This site poses a mixed chemical problem: a binder has to cover oily and aromatic side chains while also finding hydrogen-bond partners for exposed backbone, some of it in a glycine-rich loop. The target is a DUF4443 domain-containing protein from Candidatus Naiadarchaeales, possibly just one domain of it. All structures and binding effects here are model predictions, not experimental findings.

Target sequence: MKTLSAPSFANFSDYDLVKALLLISSEPLGRNQLMKKLELTEASTRSLMKKLAAAKFVKTTTKGISLNSAGAGFVNKIKGVLSGPVQINYGNFSIAFRIVNAASMVSVGLEQRDSAIRAGAAGCLVLVYRGNRLILPGGEGMENVYIDIFNGVSQNFKLAEGDAVIVAFANAKRHAEIGAWAAAKTLLLAKNI

Starting binder: MDKLLAAVEAYKKFAAKLGPENKEEIIKLMEEFLKEKYGATPEEAKELVEKVVYYAEHFPPFP

Computed backbone of the complex, before any changes:
């Protein structure tokens, strides 16, 4: 995870690198396909592709780039512990990730919220699944205030004991996604990803 | 617990009217509203207002 980061002045984010790997895990993609799916400029897409090659996660094929065995291993680790992104019907754009067995790493979600906001989101809420139900840690009673988030998360994820769910929101989908990833990453780093 | 939801709506109304930077005045109006309209005790009103303001400052906007 830490070896795959965007340069500080790049026109793409750390999440764009991960999203690209997830996209090519399904099929080889060329630059134009990646540019459209990532919603980046051509220049940013070329820089992103160079970074993926430098990280030695990808190989060139006649149909575009695909994962090599190291890239596939990285993606499989992520898919083994992370579900999403999923859009939740709350506000303008709300994007959620589920992280397996991460509830113990969450206090009240301020670290995750701060990470999401630093990455460009307007806010972030963290839920945990304990005792056969989704709860807002430290937020007794506030579950009803955020009931649409709780319902959206329950409808979109198969939750298990110990799961954590990041929900970031923003006025733009890209900002909500990037913010949700930044918050999720705080929990993934504790799992050596 | 309708009182907590009422406190959330009071916060949204008063913060929109006064601006969220006017925290002390918003708190005072919320406490008065809960005591007057919902029969909250002073201790109950203070507790509800404190929780709502904390979430307003740190977490997603209320719906």
């Amino acid at each position: 995870m830490k070896t795959l980061s965007a340069p500080s002045f790049a026109n793409f984010s750390d999440y764009d690198l991960v999203k690209a790997l997830l996209l090519i895990s399904s099929e080889p993609l060329g630059r134009n396909q990646l540019m459209k799916k990532l919603e980046l400029t051509e220049a940013s897409t070329r820089s992103l592709m160079k970074k993926l090659a430098a990280a030695k996660f990808v190989k060139t094929t006649t149909k575009g780039i695909s994962l090599n065995s190291a890239g596939a291993g990285f993606v499989n680790k992520i898919k083994g512990v992370l579900s999403g992104p999923v859009q939740i019907n709350y506000g303008n754009f709300s994007i959620a990730f589920r992280i397996v067995n991460a509830a113990s790493m969450v206090s009240v979600g301020l670290e995750q919220r701060d990470s999401a906001i630093r990455a460009g989101a307007a806010g972030c809420l963290v839920l945990v699944y304990r005792g056969n139900r989704l709860i807002l840690p430290g937020g007794e009673g506030m579950e009803n205030v955020y009931i649409d988030i709780f319902n959206g998360v329950s409808q979109n994820f198969k939750l298990a004991e110990g799961d954590a769910v990041i929900v970031a929101f923003a006025n733009a989908k890209r900002h909500a996604e990037i913010g949700a990833w930044a918050a999720a990453k705080t929990l993934l780093l504790a799992k050596n990803i | 617990m309708d009182k907590l939801l009422a406190a959330v709506e009071a916060y949204k109304k008063f913060a929109a009217k006064l601006g969220p930077e006017n925290k002390e005045e918003i708190i005072k109006l919320m406490e008065e509203f809960l005591k007057e309209k919902y029969g909250a005790t002073p201790e109950e009103a203070k507790e509800l207002v404190e929780k709502v303001v904390y979430y307003a400052e740190h977490f997603p906007p209320f719906p």

The binder has 63 residues, so every higher number below belongs to the target. Its first helix lies against target G141, M142 and V145, its third helix reaches from M142 to L110, and its tail, positions 60 to 63, runs past Y146, F169 and Y90. Each candidate is made from the working design, the best so far, and compared with it.

Would P60A+F62L disrupt binding to the target? No, it is predicted to enhance binding. P60 touches C124, L125 and F169; alanine rests against Y146 and F169 and keeps the backbone hydrogen bond to Y146. F62 contacts M142, V145 and Y146, leucine only Y146. Meanwhile, binder Y55 reaches L125 and H58 gains a hydrogen bond to R113. Smaller residues may let the tail settle better, though neither swap can be credited alone. Both enter the working design.

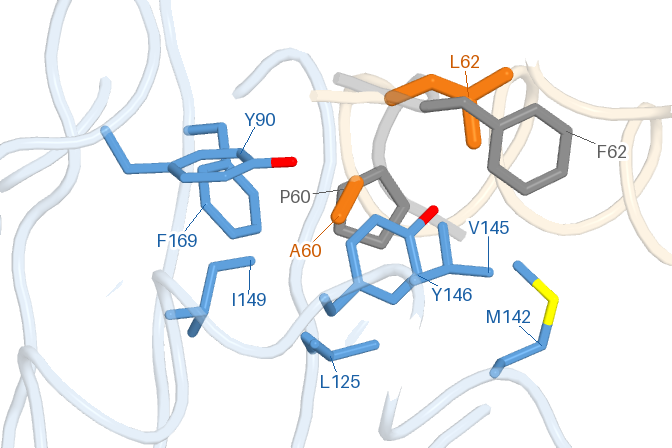
P60A+F62L near target Y146 and F169, with old side chains gray, new ones orange and target residues blue. Only one of the repeated predictions is pictured each time, with dashes for its possible hydrogen bonds; the description keeps to bonds found in a majority of the models.

In which direction, if any, does A60L move binding? Sharply downward, the model predicts. Alanine sits against Y146 and F169, whereas the leucine candidate cannot be placed reliably on the target. Since proline and alanine both fit, this space probably admits only compact residues. A60 stays.

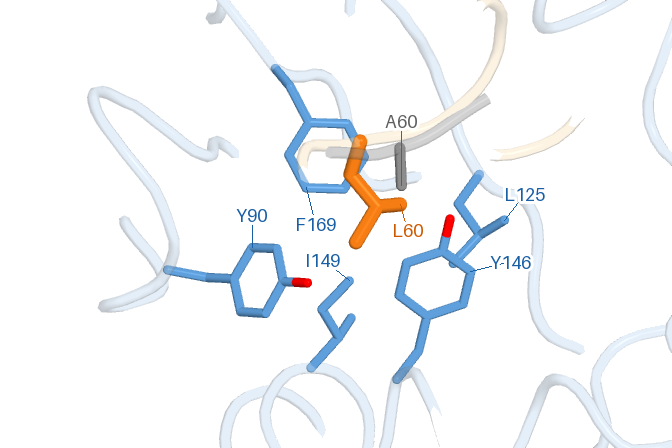
A60L laid onto the earlier design's pose, near target L125, Y146 and F169.

Is P63R a help, a hindrance or neither? A major hindrance to predicted binding. The terminal proline lies against Y90 and V145. Arginine keeps Y90 and touches G91 but leaves V145, while binder Y55 loses L125 and L136. A long, charged chain seems a poor substitute for a small nonpolar ring, and P63 remains.

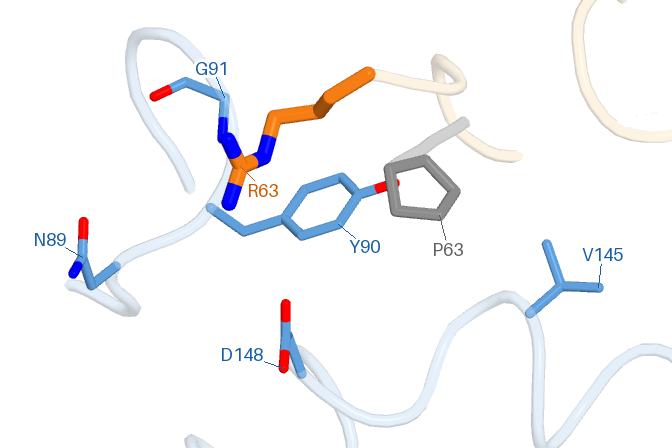
P63R beside target Y90, G91 and V145.

Does P63W retain, exceed or fall short of the working design's binding? It falls far short in the prediction. Proline's fit against Y90 and V145 gives way to no dependable bound arrangement. Tryptophan is hydrophobic but bulky, which suggests that shape matters here too. The swap is dropped.

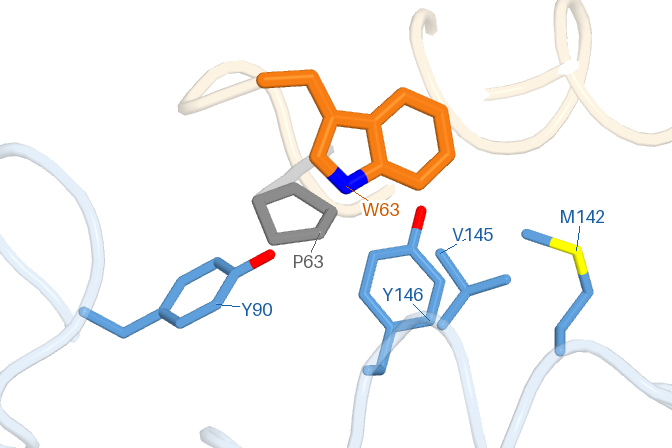
P63W laid onto the earlier design's pose, near target Y90 and V145.

True or false: would F59M cost the binder some binding? False; it gains predicted binding. At the end of the third helix, phenylalanine touches L110, R113 and L125. Methionine keeps R113, L125 and the hydrogen bond between its backbone and that of C124, although binder H58 loses a hydrogen bond to R113. The contacts show no obvious gain; perhaps a flexible nonpolar chain fits more comfortably than a rigid ring. M59 joins the working design.

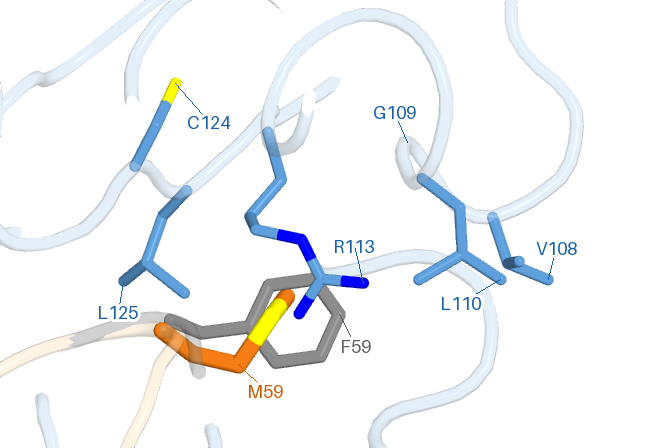
F59M among target L110, R113, C124 and L125.

Does M1K+P63K bind more tightly than the working design? No, less tightly, according to the model. At the binder's first position, methionine touches G141 and N144, while lysine finds no lasting partner. K63 gives up V145 for contact and a backbone hydrogen bond with Y90, plus a salt bridge to D148; binder L4 also loses V145. The polar gains apparently fail to repay the lost nonpolar contact, but the blame cannot be divided. Neither swap is kept.

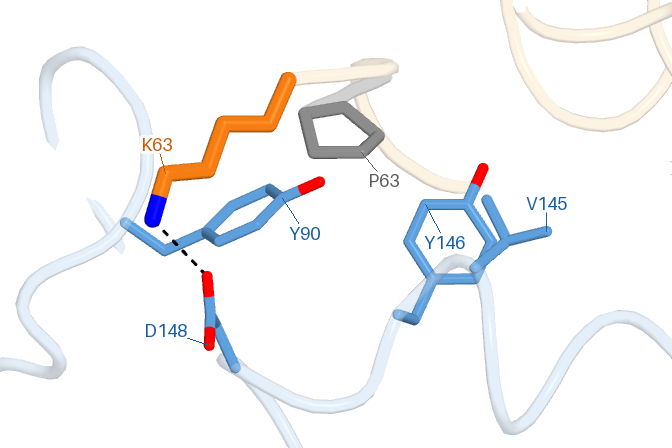
The P63K swap of this pair, near target Y90, V145 and D148.

Would E57V disrupt binding? No, predicted binding looks undisturbed. This third-helix glutamate only grazes A122, and valine makes no consistent contact, so the position probably contributes little to the interface. The working design keeps E57.

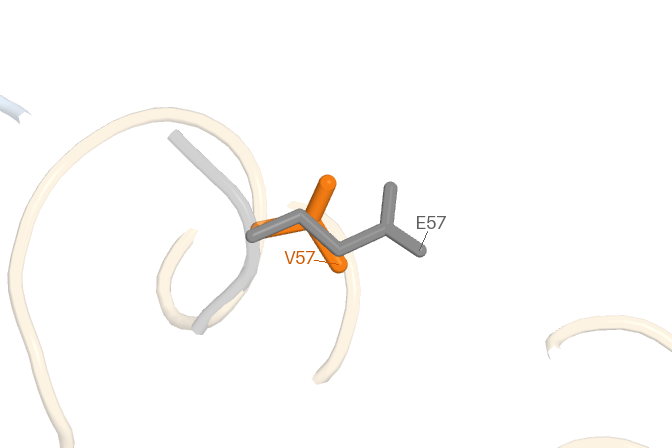
E57V, with no target residue close enough to be drawn.

Which way, if at all, does P61K shift binding? Downward: computed binding deteriorates greatly. Proline nestles against Y90 and F169, with a backbone hydrogen bond to Y90; with lysine, the model finds no trustworthy placement. Proline's ring likely suits these aromatic neighbors and stiffens the tail, which a flexible, charged chain would not do. P61 stays.

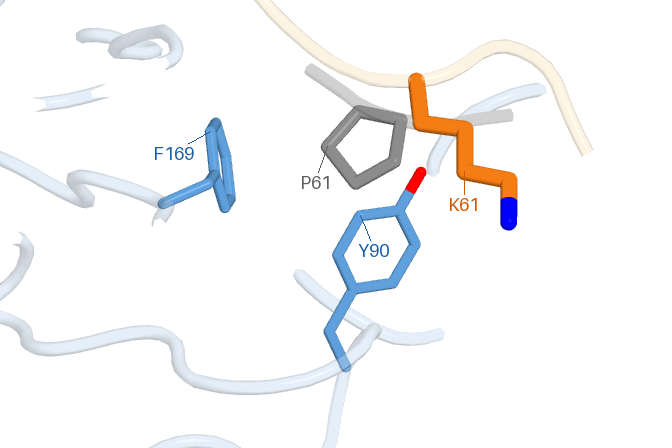
P61K with target Y90 and F169.

What is the verdict on H58N: help, hindrance or neither? Neither, really, for predicted binding. Histidine and asparagine both lean on R113 from the third helix, and binder L5 picks up V145. Either polar side chain seems adequate beside the arginine, and H58 is left in place.

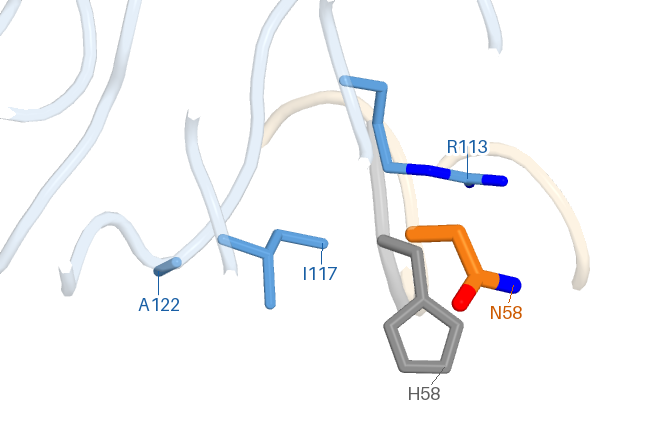
H58N near target R113, I117 and A122.

Does P61Y+L62F match, exceed or fall short of the working design? Its modelled binding falls far short. P61 holds Y90 and F169, and L62 only brushes Y90, V145 and Y146; after the swaps, no reliable complex emerges. The starting binder accommodates F62, and P61K fails alone, so losing proline is the likelier cause, though this pair cannot prove it. Both swaps are discarded.

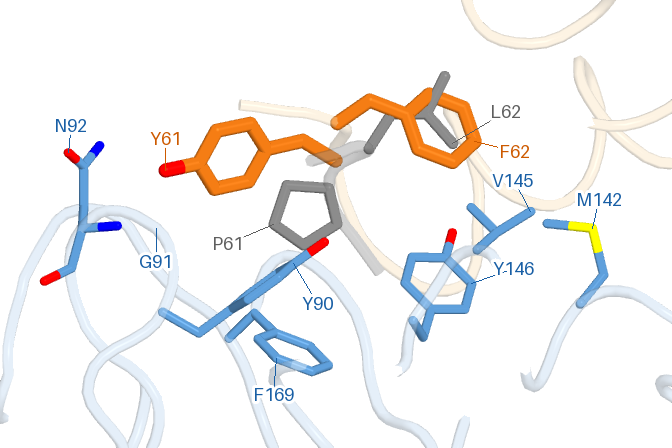
P61Y+L62F laid onto the earlier design's pose, near target Y90, Y146 and F169.

Is it true that L4F would cost some binding? No; binding is predicted to improve. In the first helix, leucine touches G141, M142 and V145, and phenylalanine keeps G141 and M142. Elsewhere in the binder, L5 gains V145, V52 gains M142 and D2 hydrogen-bonds to N144, while M1 lets go of N144. A flat ring may cover the glycine and methionine well and seat its neighbors better. F4 is carried forward.

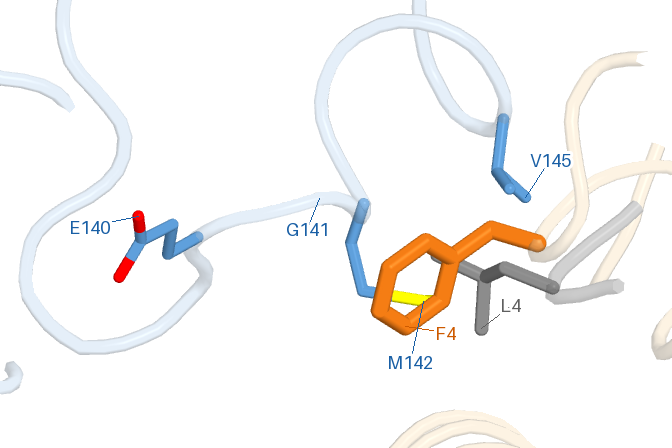
L4F beside target G141, M142 and V145.

Does F4E+L5K bind more tightly than the working design? No, far less tightly in the prediction. F4 covers G141 and M142, and L5 covers V145, but the charged pair leaves the binder without a convincing position. Burying charges against this nonpolar patch is probably costly, although the two effects cannot be separated here. F4 and L5 remain.

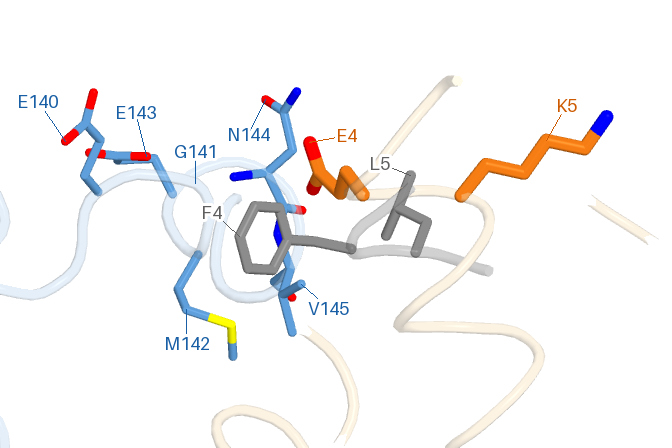
F4E+L5K laid onto the earlier design's pose, near target G141, M142 and V145.

Would V8W disrupt binding? Yes, severely, the model predicts. This first-helix valine touches V145. Tryptophan touches both V145 and Y146, but binder P63 loses V145. The large ring may crowd the spot where helix and tail meet, so extra contact need not mean a better fit. V8 is retained.

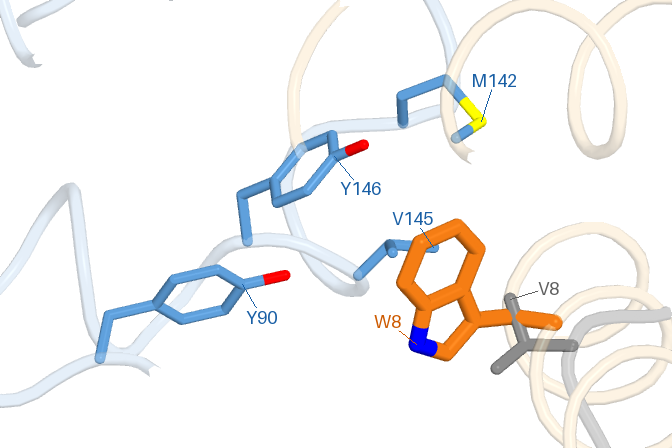
V8W near target V145 and Y146.

In which direction, if any, does F4D move binding? Steeply downward, as computed. Phenylalanine's cover over G141 and M142 is replaced by no credible binding arrangement. An acid at position 4 is thus damaging even with L5 intact, consistent with a patch that prefers leucine or phenylalanine. The swap is set aside.

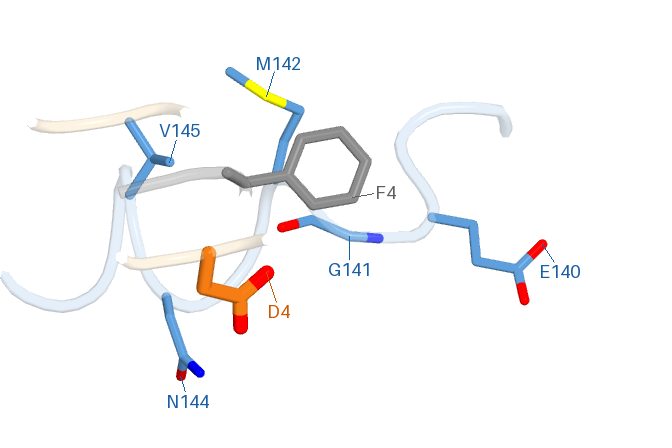
F4D laid onto the earlier design's pose, near target G141 and M142.

Is Y55E a help, a hindrance or neither? A serious hindrance to predicted binding. From the third helix, tyrosine contacts L125, L136, G139, M142 and Y146 and hydrogen-bonds to the G139 backbone. With glutamate, the model cannot settle on a complex. The swap presumably removes a well-fitted ring and puts a charge in oily surroundings. Y55 stays.

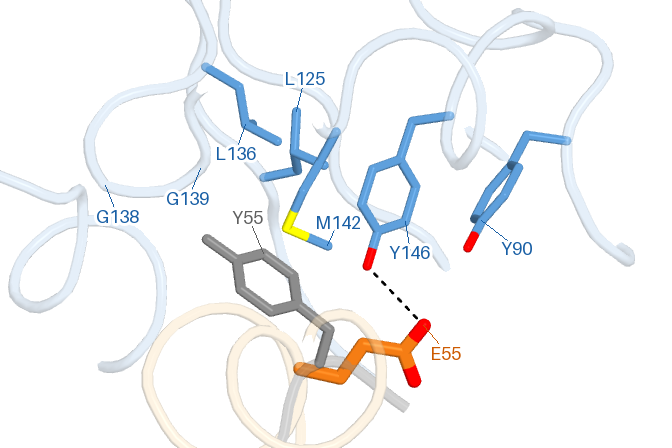
Y55E among target L125, L136, G139, M142 and Y146.

Does Y55N retain, exceed or fall short of the working design's binding? It is predicted to fall short. Asparagine keeps M142 and Y146 and forms hydrogen bonds to Y146, but loses L125, L136 and G139. Binder Y54 now engages R113 and H58 shifts its backbone bond from R113 to C124, while V52 loses M142 and P63 loses Y90. A neutral amide seems easier to accommodate than glutamate, yet too short to do tyrosine's job. It is not adopted.

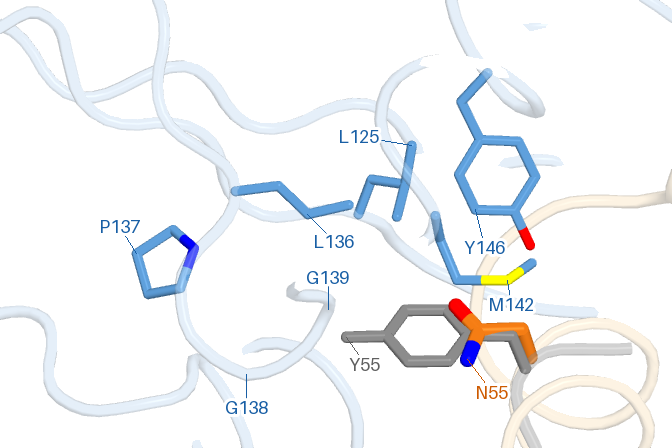
Y55N among target L136, G139, M142 and Y146.

True or false: would V52S cost some binding? True, much of the predicted binding is lost. This third-helix valine touches M142, and the serine candidate has no dependable placement. So modest a contact hardly explains the size of the loss; valine may also support the binder's own fold. V52 is kept.

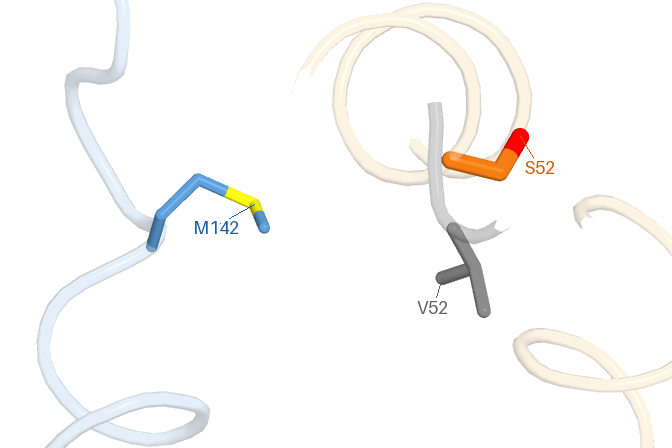
V52S beside target M142.

The best design overall carries L4F+F59M+P60A+F62L. Its predicted binding is far better than the starting binder's, and its interface is modelled with confidence.

Final binder: MDKFLAAVEAYKKFAAKLGPENKEEIIKLMEEFLKEKYGATPEEAKELVEKVVYYAEHMAPLP

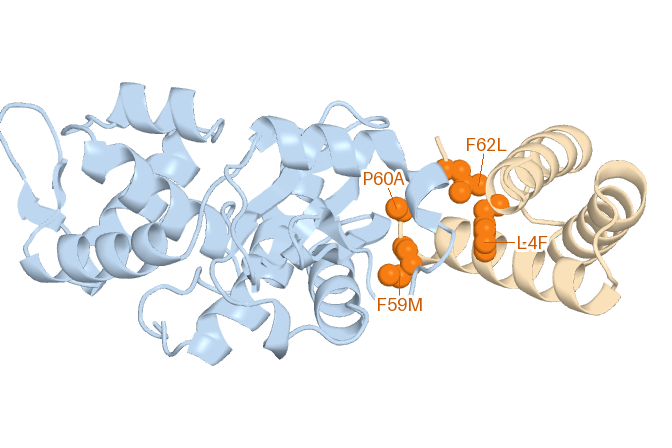
The whole final complex, with the target pale blue, the binder pale orange and side chains that differ from the start as orange spheres.

For this target, the predictions favor closely fitted nonpolar side chains, supported by hydrogen bonds to backbone. Around target G141, M142 and V145, they favor phenylalanine at binder position 4, alongside L5 and the small V8 and V52. Y55 is central, lying among L125, L136, M142 and Y146 while bonding to G139. Flexible methionine suits position 59, by L110 and L125. The tail does best with compact A60 against Y146 and F169, P61 against Y90 and F169, and P63 against Y90 and V145; L62 is favored only as part of a pair with A60. D2 and K51, both untested, add hydrogen bonds to N144 and the E140 backbone.

Positions 57 and 58 tolerate the swaps tried. The predictions argue against acids at 4 and 55, a short amide at 55, serine at 52, added bulk at 8 and 60, and replacing the prolines at 61 or 63 with long charged or large aromatic side chains.